The target is the SWIM-type domain-containing protein from Paenibacillaceae, possibly only one domain of it.

Target sequence: MAFYNDYPKYVPVAEKRRKAEKAVEKLRKGNSDIAPVRITGRTVARTWWGKSWCDNLERYADYANRIDRGRSYVRHGAVLDLRLAAGRIAALVQGSASKPYKVEVAIDPLAPGIWQEMVQACAGKIDSLQELAAGKLPAALSELFTMKGKGLFPSPKEIRFSCSCPDGASMCKHVAAVLYGIGARLDDDSALFFTMRNVKMADLVASTIAEKSKDMMTKADGAASGSGRRSRRVLADADLSGKFGIAIDSGDGDGRGRGAANGDGGVT

Starting binder, a 78-residue minibinder: MSLEKRIELIELIIKSIQEEINKLQKRLREVAENPYSGSDEEAKVIAAQIRFLLELKRELMELLREVKEEFEKEKRRQ

Predicted structure:
């Protein structure tokens, strides 16, 4: 019946998913590291950053039916493999052909100015480091994430696509499916956002920590300093380990606070 | 995020905190060995930064212990 129809064959959702599952099984025979995108909820993404990723795709895309087709593809499991590395995403997408299409996405690293805004947004908040430790993107970044043209979400100029399908368009439904798949992947692992934008998490954490510490001291000194101190002589005369309760002699890598209950008072 | 990946991320953060503490301790020793005009103010800033980081590290080490315990409980159920 369907083979005599001039129109595309209708395929039930369950059959599309079954076909995609078989394709994943076939791929895994050759590579056990295949990582399909699975959508289990009502929406592609459930977290605020995953939703924000998907919403920003829709803001920049002028191809409404291609975006919708891409969303349908990812929801039906057509993204058979999706892997993120620094600035690059490689994916395999089930299409009409027997062999999956290869999709590649390249994303520019964060501009230095946006990097500094990200550090500043997190710097005043211990909660941001706790959110990172919980596997979440800090809520302090939400406005910067959605800021058009200068935000954490890559602008069209910062994204490049390719697909092996015969369509020839720069953004086909297979590319759209992969872009939605990135949002779903970020739902599961927010740290991949930093990898994708070529940011080392360690550098972000270190910069955020350094900025928070400076903010604390600036406020304390502003409140206490009405006059200059003879810092040279005081510093030279002070045992900084004892006075500040810091393990200077412990060397690198320890950070034990012997005599350092952390305070000018030399707490227990 | 899986408990295993959470453990890896918390360990990364703790390592980054410790590396910052180490840099600050090194700078504090340098300031103590070569005093100058303003060195007391720099030493106060460094000490406050180290105290903050030590407290943060302690909180994260507690969180790490809790997450590791939960991970081991999940392994035993399987």
């Amino acid at each position: 019946m369907a083979f005599y129809n001039d129109y595309p064959k209708y395929v039930p959702v369950a059959e599309k998913r079954r076909k995609a599952e078989k394709a994943v099984e076939k791929l895994r025979k050759g590579n056990s590291d295949i990582a399909p995108v699975r959508i289990t909820g009502r929406t592609v993404a459930r977290t605020w950053w995953g939703k924000s990723w998907c919403d920003n795709l829709e803001r920049y895309a002028d191809y409404a039916n291609r975006i919708d087709r891409g969303r349908s593809y990812v929801r039906h499991g057509a993204v058979l493999d999706l892997r993120l590395a620094a600035g690059r995403i490689a994916a395999l997408v089930q299409g009409s052909a027997s062999k999956p299409y290869k999709v590649e996405v390249a994303i520019d690293p964060l501009a230095p100015g946006i990097w500094q805004e990200m550090v500043q947004a997190c710097a005043g908040k211990i909660d941001s480091l706790q959110e990172l430790a919980a596997g979440k993107l800090p809520a302090a970044l939400s406005e910067l994430f959605t800021m058009k043209g200068k935000g954490l979400f890559p602008s069209p100029k910062e994204i490049r696509f390719s697909c092996s399908c015969p369509d020839g368009a720069s953004m086909c439904k297979h590319v759209a499916a992969v872009l939605y798949g990135i949002g779903a992947r970020l739902d599961d692992d927010s740290a991949l956002f930093f990898t994708m934008r070529n940011v080392k998490m360690a550098d972000l954490v270190a910069s955020t920590i350094a900025e928070k510490s400076k903010d604390m001291m600036t406020k304390a000194d502003g409140a206490a300093s009405g006059s200059g101190r003879r810092s040279r002589r005081v510093l030279a005369d002070a045992d900084l380990s004892g006075k500040f309760g810091i393990a200077i002699d412990s060397g690198d890598g320890d950070g034990r606070g012997r005599g350092a209950a952390n305070g000018d008072g030399g707490v227990t | 995020m899986s408990l295993e990946k959470r453990i890896e991320l918390i360990e990364l953060i703790i390592k980054s905190i410790q590396e910052e503490i180490n840099k600050l301790q090194k700078r504090l020793r340098e300031v103590a060995e070569n005093p100058y005009s303003g060195s007391d103010e720099e030493a106060k800033v460094i000490a406050a930064q180290i105290r903050f980081l030590l407290e943060l590290k302690r909180e994260l080490m507690e969180l790490l212990r809790e997450v590791k315990e939960e991970f081991e409980k999940e392994k035993r159920r399987q």

Every structure and binding effect described below was computed by a model, and none of it should be taken as an experimental result.

**Candidate 1: Y36F/D40E**

In the Y36F/D40E variant, the predicted interaction with the target was about the same as in the starting design, so neither substitution was kept. Tyr36 sits in the binder's loop between its two long helices, and Asp40 is near the start of helix 2. The model could not place the starting binder on the target with confidence, and it did no better here, so there are no reliable contacts to compare. Both changes are mild: Y36F removes a hydroxyl and keeps the ring, while D40E keeps the negative charge on a slightly longer side chain.

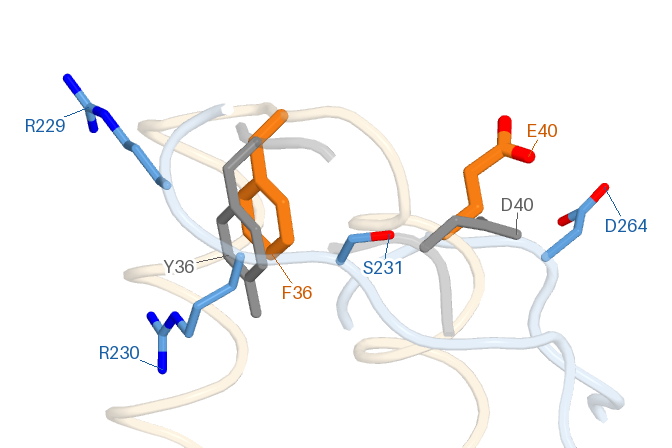
Close-up of Y36F and D40E, with the old side chains in gray, the new ones in orange and target residues Arg229, Arg230, Ser231 and Asp264 in blue. Only one of the repeated predictions is pictured each time, with dashes for its possible hydrogen bonds; the text follows the consensus of the predictions, so the two can differ.

**Candidate 2: S37Y**

When S37Y is applied to the starting design, predicted contact with the target should persist about unchanged. The substitution was not carried forward. Residue 37 is in the same binder loop, and Tyr is far larger than Ser and brings an aromatic ring. Even so, the model still had no trustworthy placement for the binder, before or after. The result therefore says little about what this loop could do once a binder is properly docked.

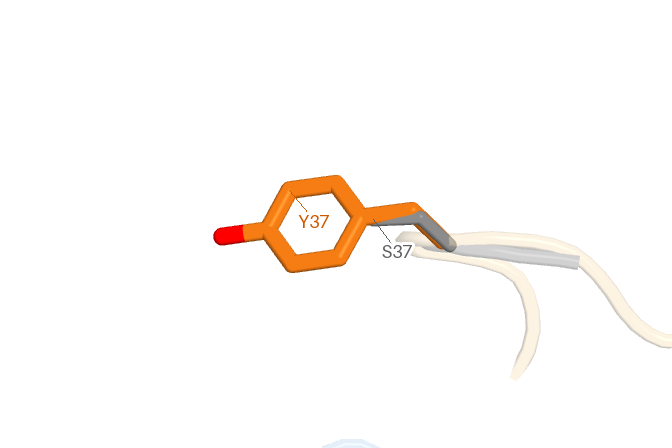
Close-up of S37Y, where no target residue is close enough to be drawn.

**Candidate 3: L12M/D40E**

According to the structural model, L12M/D40E increases binding to the target, a plain gain over the starting design. Both substitutions were kept, making this the new incumbent. Residue 12 lies in binder helix 1. Before, it had no dependable contacts; now Met12 was placed against the target's Met201, Ala202 and Val205, a nonpolar patch on a target helix. Glu40 made no lasting contact. D40E had also changed little alongside Y36F, which hints that L12M mattered more, but neither was tested alone here. A flexible, nonpolar Met plausibly suits that patch.

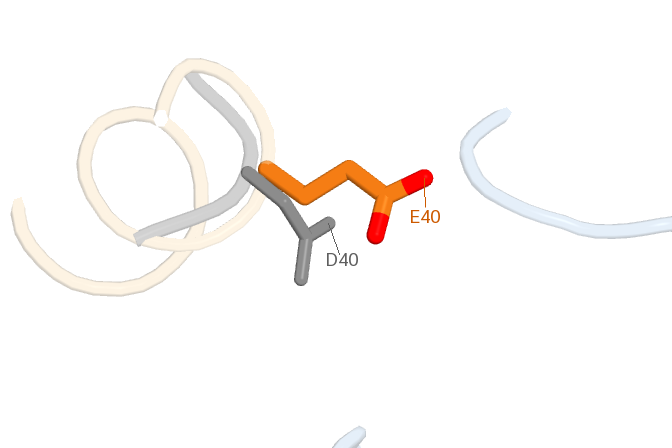
Close-up of D40E, where no target residue is close enough to be drawn.

**Candidate 4: E20R**

In the E20R variant, the predicted interaction with the target was far weaker than in the incumbent, which stayed in place. Glu20 is in the middle of binder helix 1. In the incumbent it lay against the target's Ile209 and hydrogen-bonded to Ser213. With Arg there, the model lost its confident placement of the whole binder. Arg reverses the charge, and the target's Ser213 has a Lys on either side of it in sequence, so a positive side chain was probably less welcome here than a negative one.

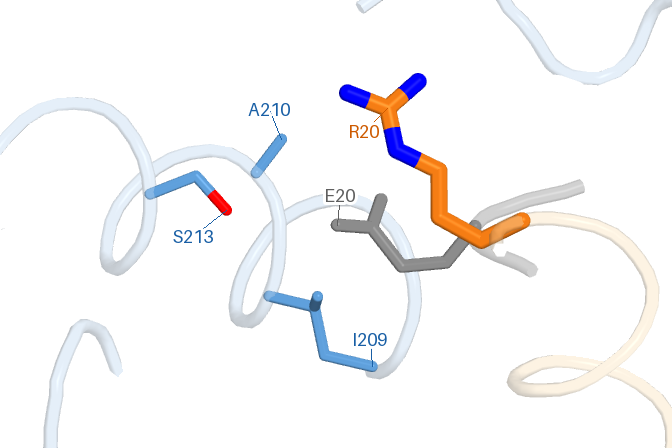
Close-up of E20R, with target residues Ile209, Ala210 and Ser213.

**Candidate 5: I17L/E20R**

When I17L/E20R is applied, contact with the target should weaken greatly relative to the incumbent, by the model's estimate. Neither substitution was kept. Ile17 sits one helical turn before Glu20 and, in the incumbent, also rested on the target's Ile209. I17L is a gentle swap between nonpolar side chains of equal size. Since E20R alone had already cost as much, it is enough to account for the loss, and the effect of I17L remains unknown. Again, no reliable docked arrangement survived.

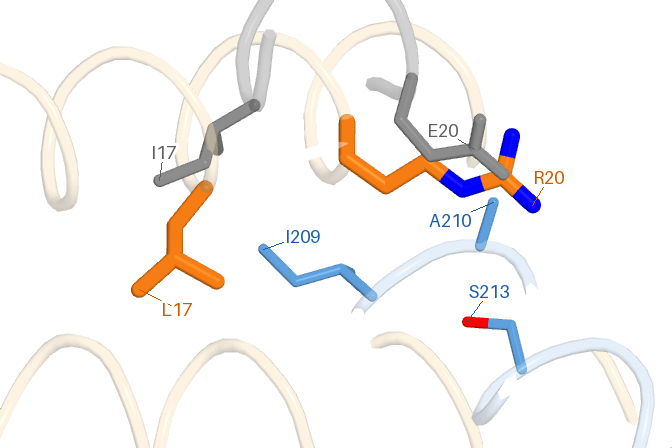
Close-up of E20R and I17L, with target residues Ile209, Ala210 and Ser213.

**Candidate 6: E20R/K26R**

According to the structural model, E20R/K26R sharply decreases binding to the target, and the incumbent was retained. Lys26, further along binder helix 1, had no lasting contact with the target, and K26R preserves its positive charge. The other half of the pair removed Glu20 and its predicted contacts with Ile209 and Ser213. The drop matched what E20R did by itself, so there is no need to blame K26R, though its own effect was not isolated.

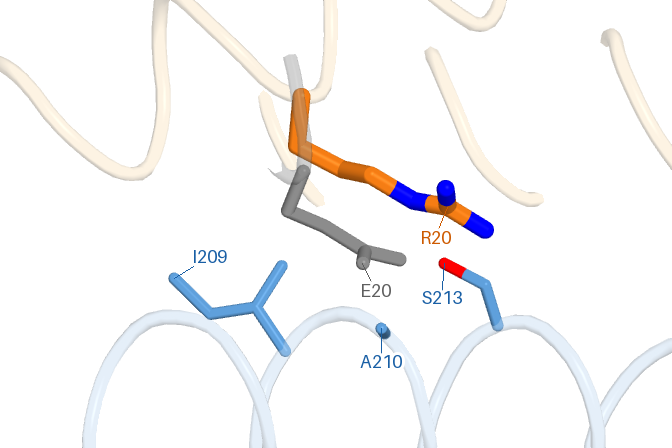
Close-up of E20R, with target residues Ile209, Ala210 and Ser213.

**Candidate 7: L9F**

In the L9F variant, the predicted interaction with the target was weakened, a plain loss against the incumbent, so Leu9 stayed. This residue is near the start of binder helix 1, where it touched the target's Met201. Phe is nonpolar too, but the confident placement disappeared. The likeliest reading is that the larger aromatic ring was hard to accommodate at this spot, since polarity did not change.

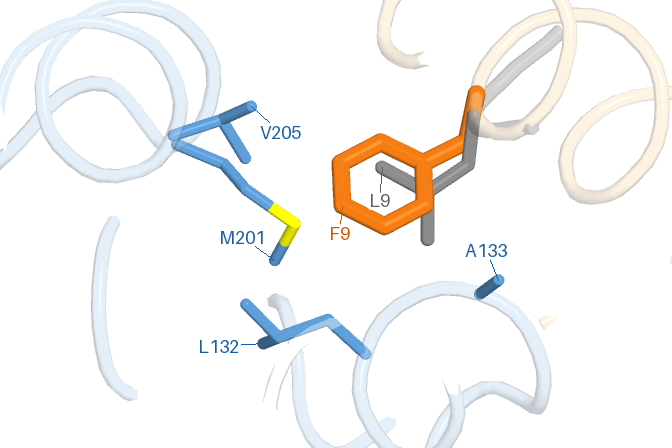
Close-up of L9F, with target residues Leu132, Ala133, Met201 and Val205.

**Candidate 8: E20Y/L28I**

When E20Y/L28I is applied, predicted contact with the target should weaken compared with the incumbent, though the loss was rated less severe than those with E20R. Neither change was carried forward. Tyr20 replaced the Glu that met Ile209 and Ser213 on the target, and Leu28, near the end of binder helix 1, had only grazed the target's Phe244. The placement was no longer dependable. Tyr, like Arg, lacks the negative charge of Glu, which may be the common problem, but L28I was never tested apart from it.

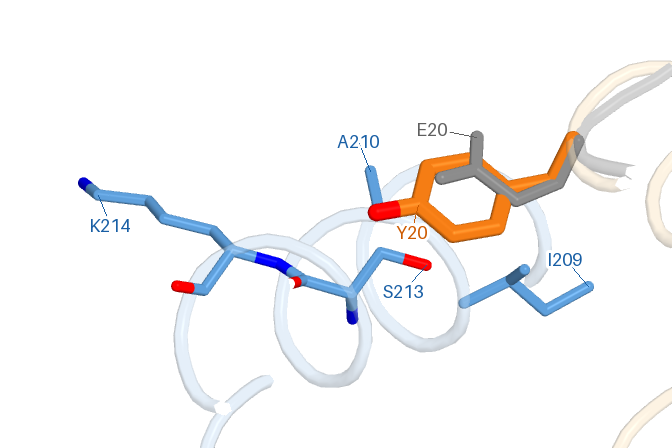
Close-up of E20Y, with target residues Ile209, Ala210, Ser213 and Lys214.

**Candidate 9: I13R/L28V**

According to the structural model, I13R/L28V decreases binding to the target by a large margin, and the incumbent stood. Ile13 is a central nonpolar residue of binder helix 1, set against the target's Leu132, Ala133 and Val205. Leu28 had only its slight touch on Phe244. With both changed, the confident placement was gone. A charged Arg facing three nonpolar residues is a reasonable suspect, although this pair alone cannot separate it from L28V.

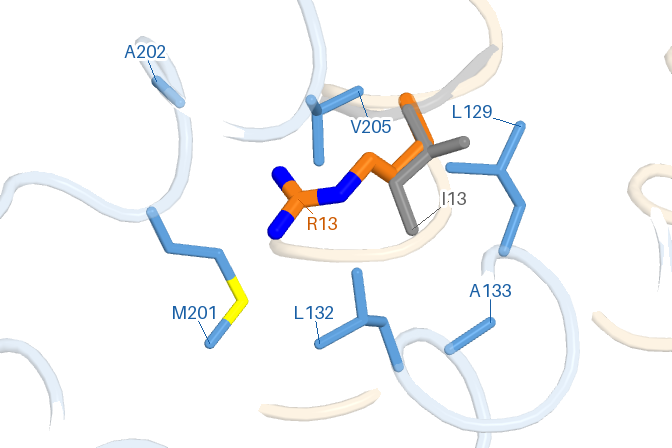
Close-up of I13R, with target residues Leu129, Leu132, Ala133, Met201, Ala202 and Val205.

**Candidate 10: I10K/I50G**

In the I10K/I50G variant, the predicted interaction with the target was greatly weakened relative to the incumbent, and both substitutions were dropped. Ile10, in binder helix 1, had rested on the target's Ala133. Ile50, in helix 2, had no steady contact with the target. Lys brings a charge to a nonpolar contact, while Gly is known to loosen helices, so either change could have done the damage. The model no longer settled on a docked arrangement, and the two effects cannot be told apart.

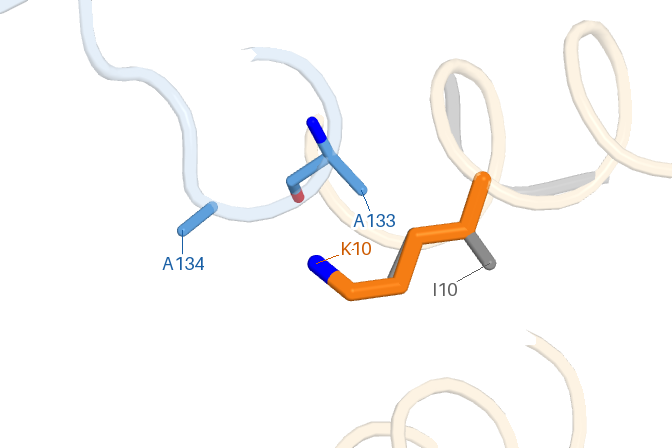
Close-up of I10K, with target residues Ala133 and Ala134.

**Candidate 11: I13W**

When I13W is applied, contact with the target should weaken severely, according to the prediction, so the incumbent kept Ile13. This time the position was changed alone. Trp is largely nonpolar, yet the confident placement over Leu132, Ala133 and Val205 was still lost. Size is the probable obstacle: Trp is much bulkier than Ile. Together with the I13R pair, this suggests that the site has little tolerance for large replacements, charged or not.

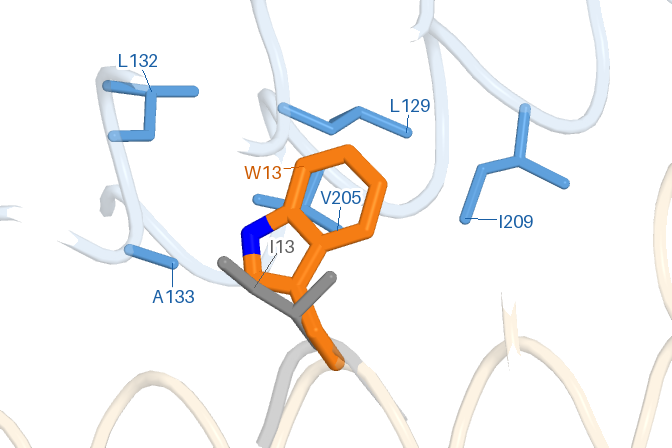
Close-up of I13W, with target residues Leu129, Leu132, Ala133, Val205 and Ile209.

**Candidate 12: E30D/L53F**

According to the structural model, E30D/L53F increases binding to the target by a large margin, and both substitutions went into a new incumbent. Residue 53 is in binder helix 2. Leu53 had only brushed the target's Ile209 and Ser213, whereas Phe53 lay firmly against both and Lys212 as well. Residue 30, near the end of helix 1, had no lasting contact before or after.

The binder also shifted on the target. Its neighbouring Phe52 gained Ile126, Lys212 and Met216, while Val45 lost Met216, Ile46 lost Met217 and Gln49 lost its packing against Ser213. The larger aromatic surface of Phe53 probably helped, but E30D was not tested separately.

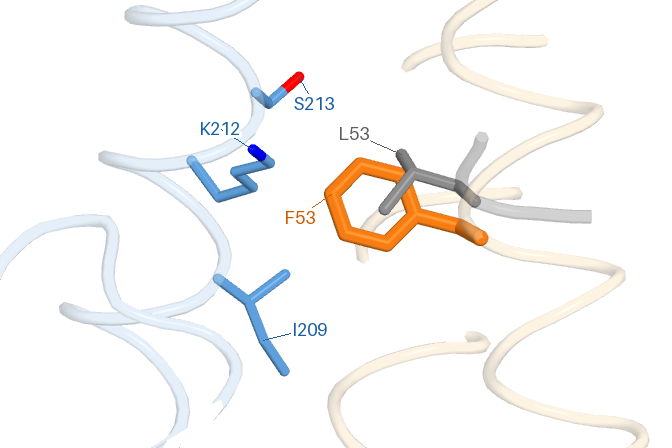
Close-up of L53F, with target residues Ile209, Lys212 and Ser213.

**Candidate 13: G38A**

In the G38A variant, the predicted interaction with the target was preserved at about the incumbent's level, and Gly38 was retained. Residue 38 is in the loop between the binder's helices. Gly38 had no steady contact, and Ala38 only skimmed the target's Ser231, even though the binder's position moved somewhat. A single added methyl group offers little new surface, which fits the flat result.

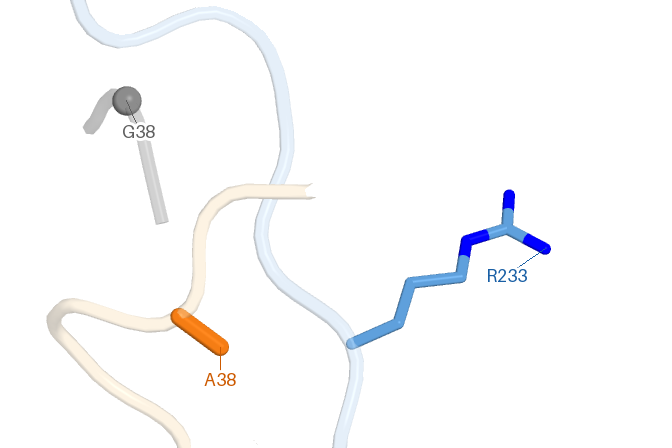
Close-up of G38A, with target residue Arg233.

**Candidate 14: L9I**

When L9I is applied, predicted contact with the target should strengthen, a plain improvement over the incumbent. Ile9 was therefore carried forward. Leu9 had rested on the target's Met201, and Ile9 did the same after a shift in the binder's position. The listed contact does not explain the gain. Leu and Ile are equal in size and polarity and differ only in branching, so at most the new shape may have settled better here, where the bulkier Phe had fared worse.

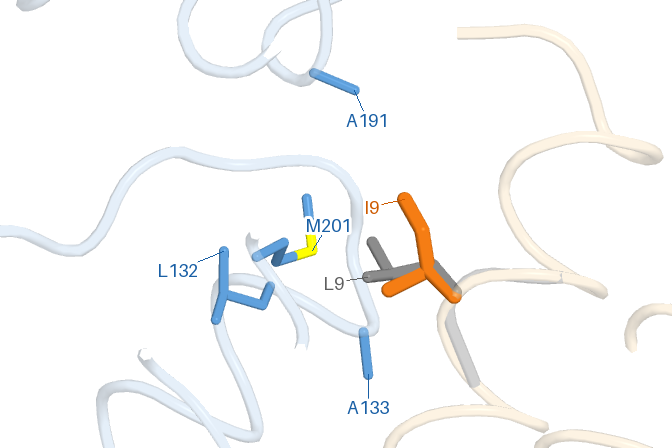
Close-up of L9I, with target residues Leu132, Ala133, Ala191 and Met201.

**Candidate 15: A48V/E55K**

According to the structural model, A48V/E55K leaves binding to the target about unaffected, and neither substitution was adopted. Both residues are in binder helix 2. Residue 48 barely met the target's Met216 as either Ala or Val. Glu55 had rested on Ile246 in a target loop, and Lys55 lost that contact as the binder shifted. The contact may carry little weight, though an effect of A48V could have masked its loss.

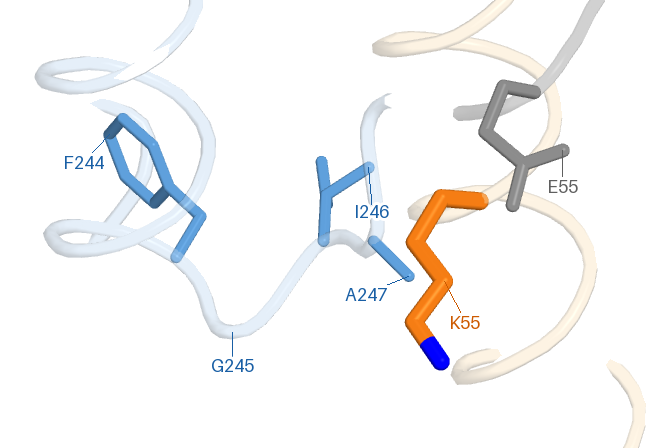
Close-up of E55K, with target residues Phe244, Gly245, Ile246 and Ala247.

**Where the series ended**

The overall best was the candidate 14 design, carrying L9I, L12M, E30D, D40E and L53F. It was predicted to bind far better than the starting design, with a confident placement.

Final binder: MSLEKRIEIIEMIIKSIQEEINKLQKRLRDVAENPYSGSEEEAKVIAAQIRFFLELKRELMELLREVKEEFEKEKRRQ

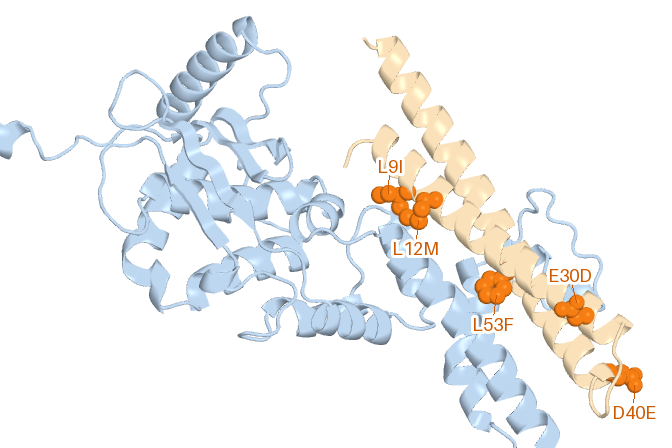
The whole final complex, with the target in pale blue, the binder in pale orange and the side chains that differ from the start as orange spheres.

**What this target wants from a binder**

The predictions favor a nonpolar stripe along binder helix 1. Ile9, Ile10, Met12, Ile13 and Ile17 face a target surface that includes Ala133, Met201, Ala202, Val205 and Ile209. Medium-sized, nonpolar side chains suit it. Position 13 is the strictest: Trp alone was very costly, and Arg fared as badly in a pair. Position 9 accepted Ile but not Phe. A charge at position 10 also looks risky, though I10K was only tried with I50G.

Position 20 favors Glu, which meets Ile209 and hydrogen-bonds to Ser213. Arg was heavily penalized every time, and Tyr did poorly in a pair.

Helix 2 is where aromatic bulk appears useful. Phe53 covers Ile209, Lys212 and Ser213, while Phe52 reaches Ile126, Lys212, Met216 and Leu240. The credit for L53F is likely but shared with E30D.

Polar contacts complete the modelled interface. Binder Lys5 forms a salt bridge with target Asp189, the Arg6 side chain hydrogen-bonds to the backbone of Ala133, and Gln49 hydrogen-bonds to Ser213. None of these three was varied, so they are sensible to keep but unproven.

The connecting loop offered little: changes at 36, 37 and 38 made no clear difference, the first two without a reliable placement to judge by. The predictions favor leaving helix 1's nonpolar face and Glu20 intact, and looking for gains in well-placed nonpolar contact.